Nanobody changes against an arthropod coiled-coil-helix-coiled-coil-helix domain-containing protein 7

The site on this arthropod coiled-coil-helix-coiled-coil-helix domain-containing protein 7 posed a problem of mixed chemistry. Its largely helical surface set leucine, phenylalanine and methionine among lysines, glutamate and asparagines, so a binder had to cover greasy patches without stranding the polar groups beside them.

Target sequence: MSVTRESLRNSKELENNPCLKEQKLSFKCLDHNAYDAEKCEVFFQNYKNCKDFWSKVQKDRRRAGKTPLLPPLSERDAIKAEYMKTKPNQ

Starting nanobody: QVQLQESGGGLVQAGGSLRLSCAVSGSGILIIEMDWYRQAPGKQRELVASLDIFGSTNYADSVKGRFTITRDNAKNTVYLQMNSLKPEDTAVYYCHADLILRGRGGFLYDYWGQGTQVTVSS

In silico complex, binder last:
């Protein structure tokens, strides 16, 4: 099953882990490559970048007094799009 | 900008064949998975076929043995060969891709094409 379809099927897990797809992709790469981590570095970096992004979003929301700190699923696509408008330097 | 463009749809008689193409354009793209979905009038969109970066494929039970998904990595193009077509295969067919964009953070992004109509007459 694709990482995207599996992640959508598990919406409760996705609500609490905004990097679920990126995490599962990393594991799928390891399974495919007999756990040779060097072949999967791009997927590990992708997962790390995802975690760093949402960590920053939660930090910004805390400073702004927003709740919940991790945005609900319905807001996440818009927040990602906004990030892309403002990020190349930070 | 990433764009997915389907082509190859049309009208065909039952028992006939069609080949759909989906070309992915954009720079800095690593395609993780390419999918074909279809949606018939009054029905929910359904997965027809998928092909991931590791070569794994998946097919809906209704199309197994009749449809084949392949790709040309040099052209960033995925194909759906549809053989032994039935009136029940009539739908708008959509290309979908999961991909990583270099320089755009660490996300999987997903993109949809605009769809191509396949009509199978009996």

Both chains are numbered sequentially, with no antibody numbering scheme. Every structure and binding outcome here was computed, and none was measured.

In the starting model, binder Leu30 and Ile32 in CDR1 covered target Val42, Leu25 and Phe43. In CDR2, Asp52 paired with target Lys28 and Phe54 lay nearby, while CDR3 reached across to target Glu22, Phe53 and Met84. Each mutant was made from the best design so far, the template, and compared with it.

1. Once phenylalanine 107 to glutamine and leucine 108 to aspartate were introduced in CDR3, the nanobody became a weaker predicted binder. Phe107 had rested against target Phe53, Lys80 and Met84, and Leu108 against target Lys21 and Leu25. The mutant could not be placed reliably. Polar replacements probably suited those greasy surfaces poorly, and the aspartate may also have been repelled by target Glu22.

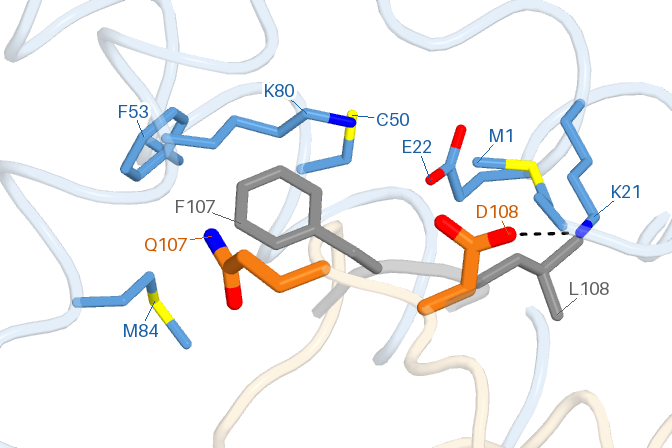
Phenylalanine 107 to glutamine and leucine 108 to aspartate near target Glu22, Phe53 and Met84, with old side chains gray, new ones orange and target residues blue. Only one of the repeated predictions is pictured each time, with dashes for its possible hydrogen bonds; the description keeps to bonds found in a majority of the models.

2. For phenylalanine 54 to isoleucine with tyrosine 109 to valine, the model indicated impaired binding. The Phe54 ring had nestled among target Lys28, Cys29, His32 and Phe43, whereas Tyr109 in CDR3 only grazed target Met84. No dependable complex emerged. Both replacements were hydrophobic, which suggested that size or shape mattered at one or both positions.

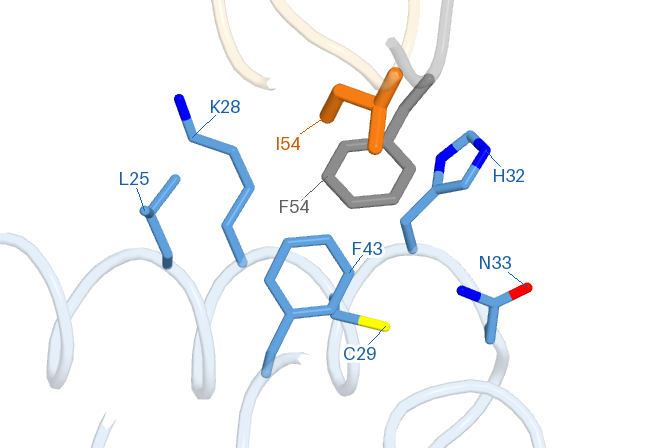
Phenylalanine 54 to isoleucine, with target Lys28, Cys29, His32 and Phe43.

3. With leucine 30 to valine and aspartate 98 to arginine, the binder was predicted to grip about the same. The shorter valine nearly lost touch with target Val42, and the CDR3 arginine found no partner to replace the aspartate's hydrogen bond to target Thr4. Neither contact appeared essential, and the starting design remained the template.

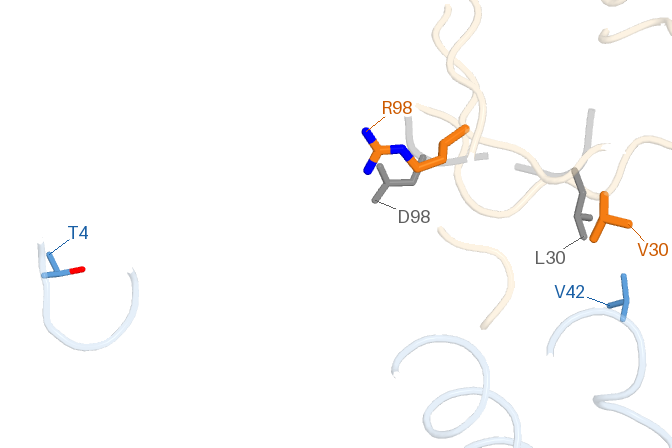
Leucine 30 to valine and aspartate 98 to arginine, with target Thr4 and Val42.

4. With phenylalanine 54 to glycine and phenylalanine 107 to tyrosine in place, the target was engaged far worse in the prediction, and the binding mode was uncertain. Glycine removed the whole ring from beside target His32 and Phe43, while tyrosine added a hydroxyl near target Phe53. The missing ring seemed the likelier cause, though the changes were not separated.

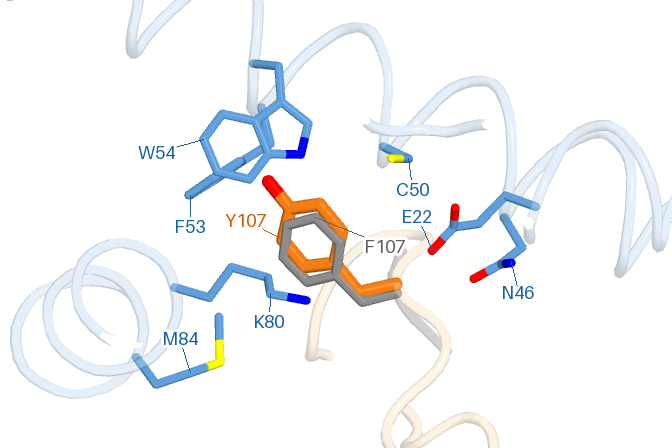
Phenylalanine 107 to tyrosine, laid onto the earlier design's pose, with target Cys50, Phe53, Trp54 and Met84.

5. Changing serine 56 to aspartate and glycine 106 to serine seemed to help predicted binding. Ser56 in CDR2 had lacked a lasting partner, but the aspartate joined binder Asp52 in pairing with target Lys28. In CDR3, a glancing glycine contact became a backbone hydrogen bond from Ser106 to target Asn46. The binder shifted, and Phe107 gave up its own bond to Asn46 and its contact with target Lys80 to lean on target Asn49. Either change could have been responsible, and both entered the template.

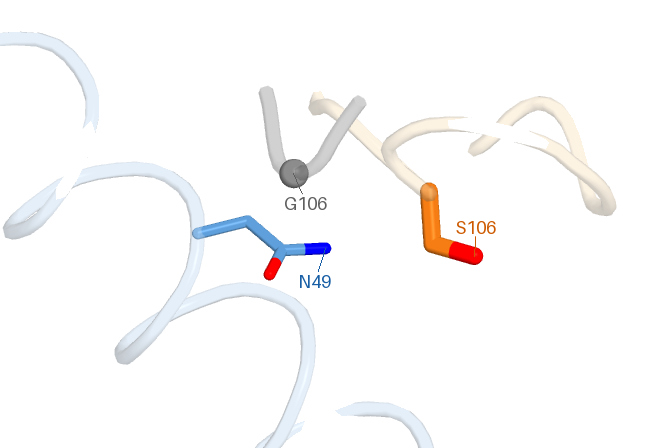
Glycine 106 to serine beside target Asn49, with the old binder laid onto the new pose.

6. Once phenylalanine 54 to tyrosine and leucine 101 to alanine were introduced, the predicted binding was neither tighter nor weaker. Tyrosine stayed against target Lys28, Cys29 and His32 but left Phe43, and alanine lost a marginal CDR3 contact with target Pro88. In the shifted pose, the Asp56 salt bridge broke while binder Leu108 met target Leu25. Keeping a ring at 54 may have been enough. The template stood.

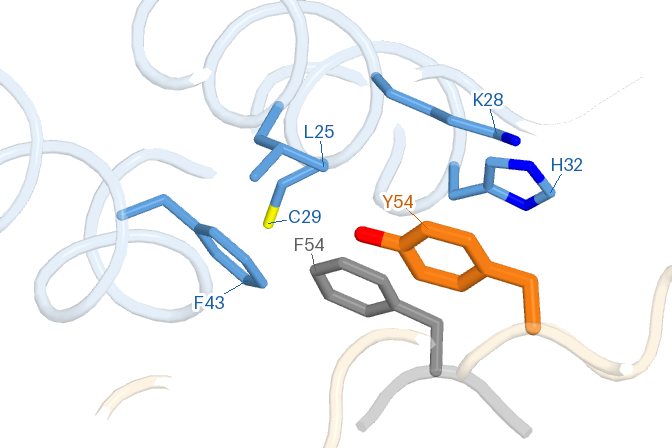
Phenylalanine 54 to tyrosine, with target Lys28, Cys29, His32 and Phe43.

7. The calculation for phenylalanine 54 to glutamine with tyrosine 109 to glutamate gave severely impaired binding and no trustworthy placement. Phe54 had occupied its niche by target His32 and Phe43, and Tyr109 by now lay firmly against target Met84. Flexible polar side chains were presumably poor substitutes for rings on these surfaces.

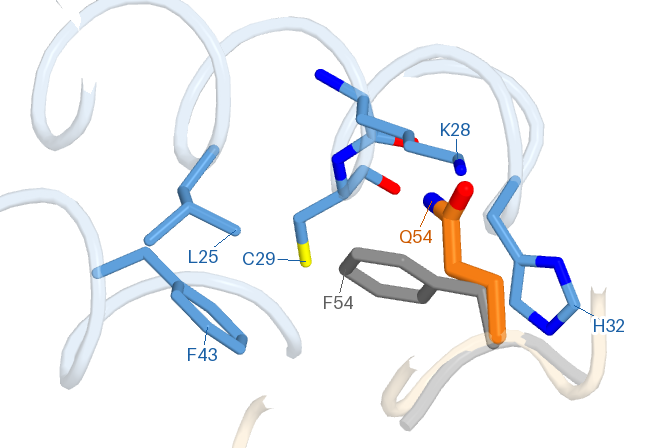
Phenylalanine 54 to glutamine, laid onto the earlier design's pose, with target Lys28, Cys29, His32 and Phe43.

8. With phenylalanine 54 to methionine and leucine 101 to isoleucine, the modelled grip was far worse. Methionine reached the same target residues as the ring, and isoleucine lost only the faint touch on target Pro88. The binder moved, losing the Ser106 bond to target Asn46 while Phe107 regained target Lys80. These contacts hardly explained so large a drop, although a flexible thioether may have filled the niche less well than a flat ring.

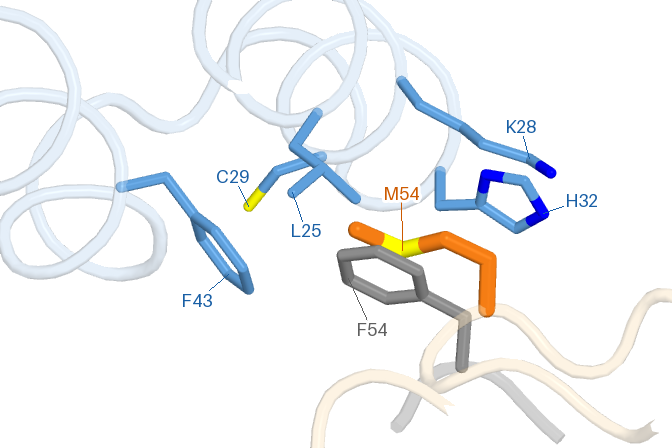
Phenylalanine 54 to methionine, with target Leu25, Lys28, Cys29, His32 and Phe43.

9. With phenylalanine 107 to leucine in place, the target was predicted to be engaged better than by the template. The ring's firm contact had been with target Asn49, but leucine settled among Asn49, Cys50, Phe53, Lys80 and Tyr83. As the pose adjusted, binder Leu101 reached target Met84, and Tyr109 lay against target Lys80 and hydrogen-bonded to its backbone. The smaller, branched side chain apparently fitted this pocket better and let the loop seat itself. This mutant became the template.

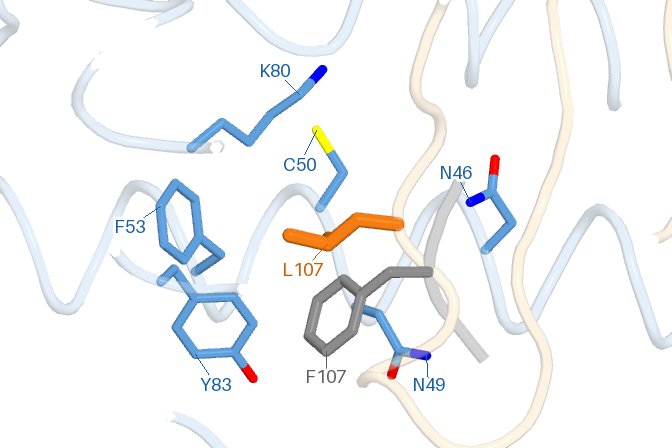
Phenylalanine 107 to leucine, with target Asn49, Cys50, Phe53, Lys80 and Tyr83.

10. Changing aspartate 56 to glycine and tyrosine 111 to asparagine appeared to hurt in the model. The salt bridge from position 56 to target Lys28 disappeared, as did the light contact of Tyr111, at the end of CDR3, with target Met84. Binder Tyr109 also came away from target Lys80, so the cost could have arisen in either loop.

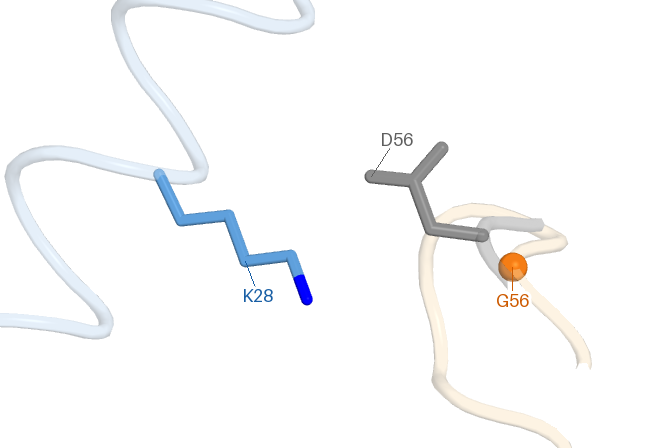
Aspartate 56 to glycine, with target Lys28.

11. Once aspartate 56 to serine and tyrosine 111 to leucine were introduced, the nanobody became a weaker binder by prediction. Serine did not hold target Lys28, leucine did not reach target Met84, and binder Tyr109 lost its hydrogen bond. This was consistent with a useful charge at 56, but Tyr111 had again changed too, and mutant 6 had lost the same salt bridge without net cost.

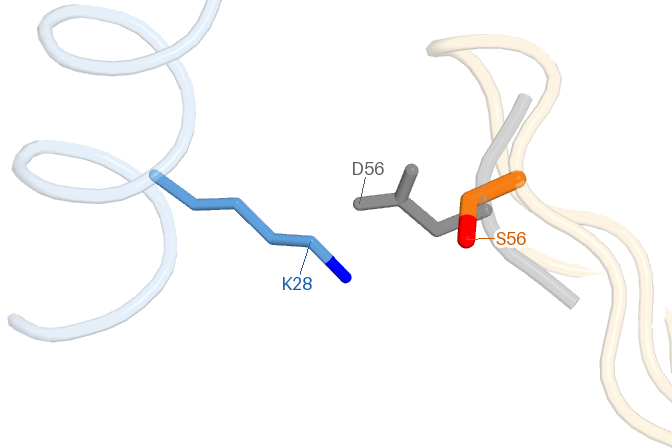
Aspartate 56 to serine, with target Lys28.

12. For aspartate 52 to tyrosine, the computed result was greatly impaired binding. The salt bridge to target Lys28 gave way to contacts with target Phe44 and Lys48, including a hydrogen bond to the Phe44 backbone. In the altered pose, binder Ile32 left target Phe43, Leu101 left target Met84, and Ser106 lost its bond to target Asn46. A bulky neutral ring seemed to displace the binder where a small acid had anchored it.

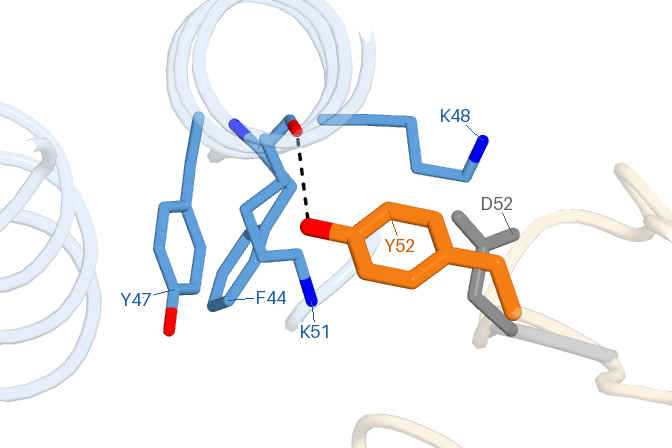
Aspartate 52 to tyrosine near target Phe44, Tyr47 and Lys48, with the old binder laid onto the new pose.

13. With isoleucine 32 to valine and leucine 108 to histidine, the binder was expected to grip much worse. Valine kept target Leu25 but fell short of Phe43, which binder Ile100 now touched. Histidine retained the leucine's contacts with target Lys21, Glu22 and Lys80 and added a hydrogen bond to Glu22, yet neighbouring Leu107 withdrew from target Asn49 and Lys80. The new bond apparently could not offset looser packing.

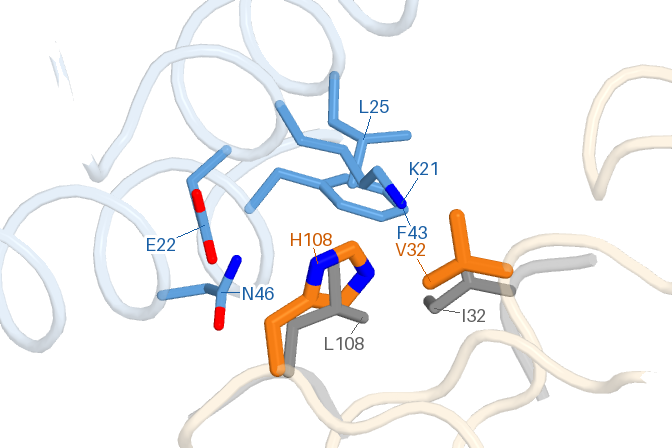
Isoleucine 32 to valine and leucine 108 to histidine, with target Lys21, Glu22, Leu25 and Phe43.

14. With tyrosine 109 to phenylalanine in place, the target was engaged about as well as by the template in the model. The ring still covered target Lys80 and Met84, although the hydrogen bond to the Lys80 backbone was gone and binder Leu107 lost target Tyr83. The hydroxyl therefore looked dispensable. The template kept its tyrosine.

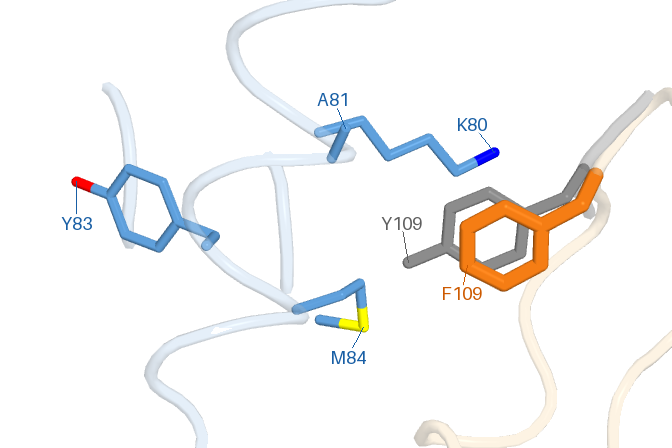
Tyrosine 109 to phenylalanine, with target Lys80, Tyr83 and Met84.

15. The leucine 107 to lysine change seemed to hurt predicted binding. Lysine abandoned the pocket around target Cys50, Phe53 and Tyr83 and lay against target Met84, probably because its charge was costly to bury. The binder shifted, and Leu101, Ser106 and Tyr109 all lost interactions. New contacts with target Arg5 and Val42, including a salt bridge from binder Asp98 to Arg5, did not compensate.

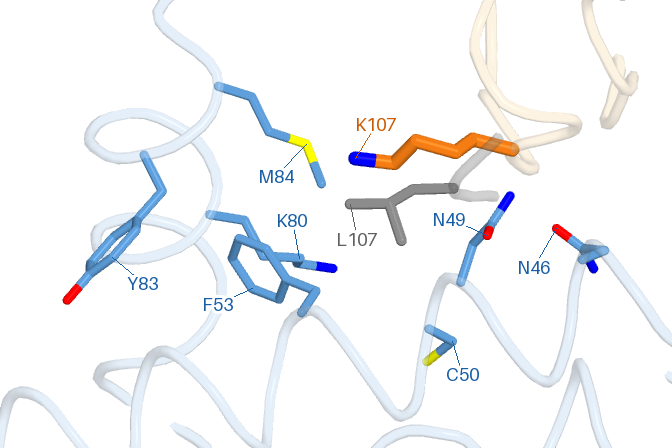
Leucine 107 to lysine, with target Cys50, Phe53, Tyr83 and Met84.

16. Once leucine 108 to phenylalanine and tyrosine 109 to tryptophan were introduced, the modelled binding became weaker. Phenylalanine kept the old contacts and added target Leu25, while tryptophan held target Met84 but lost Lys80. As the pose moved, binder Leu107 traded target Tyr83 for Met84, and Leu101 lost Met84. The added bulk may have kept the loop from seating.

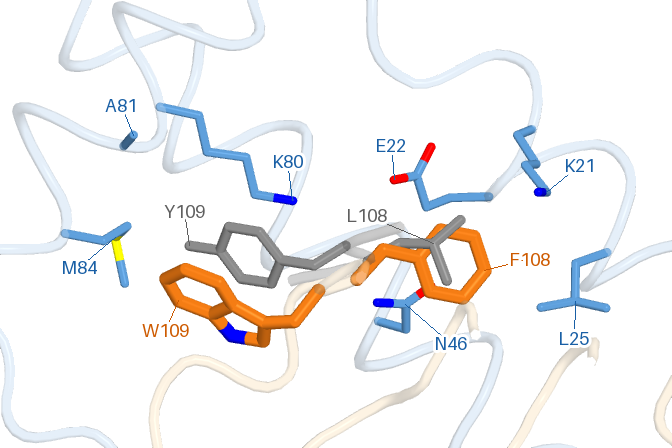
Leucine 108 to phenylalanine and tyrosine 109 to tryptophan, with target Glu22, Leu25, Lys80 and Met84.

17. The prediction for leucine 107 to asparagine with leucine 108 to valine was sharply impaired binding. Asparagine hydrogen-bonded to target Trp54 but, of the leucine's partners, kept only Lys80. Valine preserved its predecessor's contacts and added a backbone bond to target Glu22, while binder Ser106 and Tyr109 lost their hydrogen bonds. The poorly filled pocket at 107 was the more plausible cause, although the valine could have contributed.

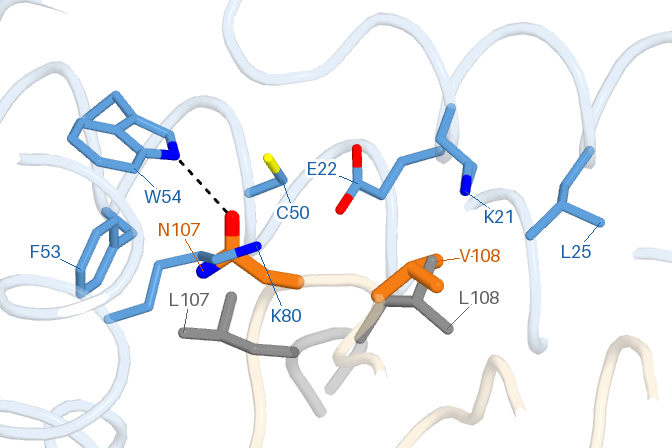
Leucine 107 to asparagine and leucine 108 to valine, with target Glu22, Phe53, Trp54 and Lys80.

18. With aspartate 110 to histidine, the predicted grip was about the same. The CDR3 aspartate had lacked a regular partner, whereas histidine lay against target Arg5 and hydrogen-bonded to it, as did binder His96. Binder Glu33 also paired with target Lys21. These polar contacts may have merely replaced interactions with water, and the change was not kept.

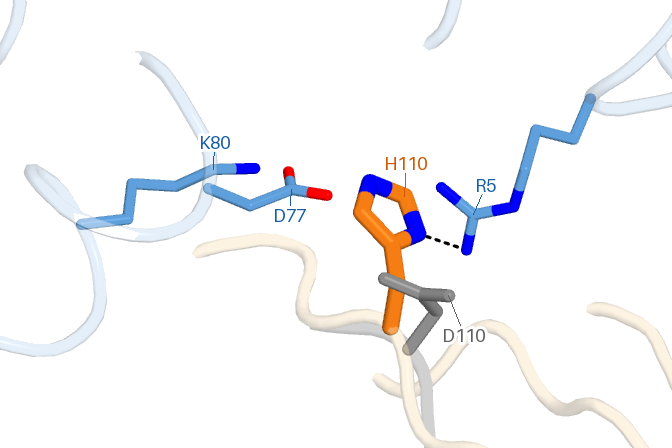
Aspartate 110 to histidine, with target Arg5, Asp77 and Lys80.

19. With methionine 34 to glutamate and arginine 104 to proline in place, the target was engaged better than by the template, according to the prediction. Neither residue at 34, in CDR1, made a lasting target contact. Arg104 had only brushed target Tyr83 and Lys87, whereas the proline backbone hydrogen-bonded to Lys87, and binder Ser106 lost its bond to target Asn46. Proline may have stiffened CDR3 while removing a positive charge near a lysine, but its effect was not isolated. Both changes were kept.

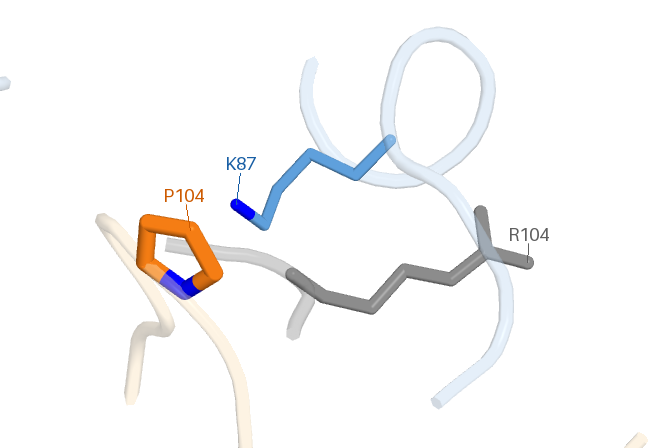
Arginine 104 to proline beside target Lys87, with the old binder laid onto the new pose.

That mutant was the best design overall, with a confidently modelled interface and far better predicted binding than the start. It carried Glu34, Asp56, Pro104, Ser106 and Leu107.

Final nanobody: QVQLQESGGGLVQAGGSLRLSCAVSGSGILIIEEDWYRQAPGKQRELVASLDIFGDTNYADSVKGRFTITRDNAKNTVYLQMNSLKPEDTAVYYCHADLILRGPGSLLYDYWGQGTQVTVSS

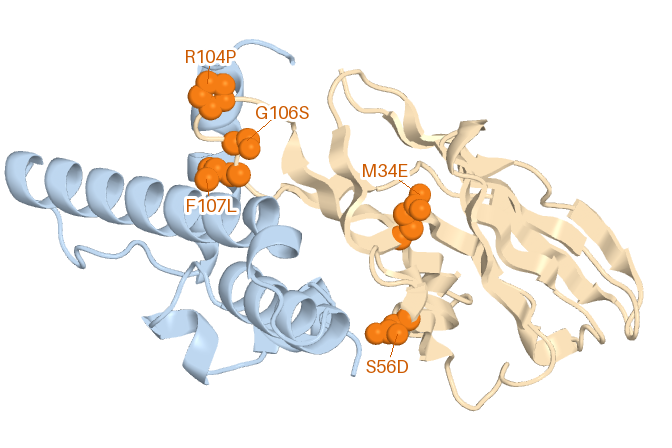
The whole final complex, with the target pale blue, the binder pale orange and side chains that differ from the start as orange spheres.

The predictions favored a compact hydrophobic side chain at binder position 107, in the pocket lined by target Asn49, Phe53, Lys80 and Tyr83. Leucine outperformed phenylalanine and lysine there in single changes. Around it, the favored CDR3 had leucine at 108 against target Lys21 and Glu22, a tyrosine or phenylalanine ring at 109 over target Lys80 and Met84, and backbone hydrogen bonds from 104 to 106 to target Lys87, Tyr83 and Asn49. Glu34 had no demonstrated benefit, and since that position usually faces a nanobody's core, it deserved caution.

At the other end of the site, the predictions favored a small acid at binder position 52, and probably at 56, facing target Lys28. They also favored isoleucine at 32 against target Leu25 and Phe43, and an aromatic ring at 54 beside target Cys29 and His32, though neither position was changed alone. They disfavored bulk at 52, charged or polar side chains at 107, and enlarging 108 and 109 together. Added hydrogen bonds brought no predicted gain when they came at the expense of hydrophobic packing.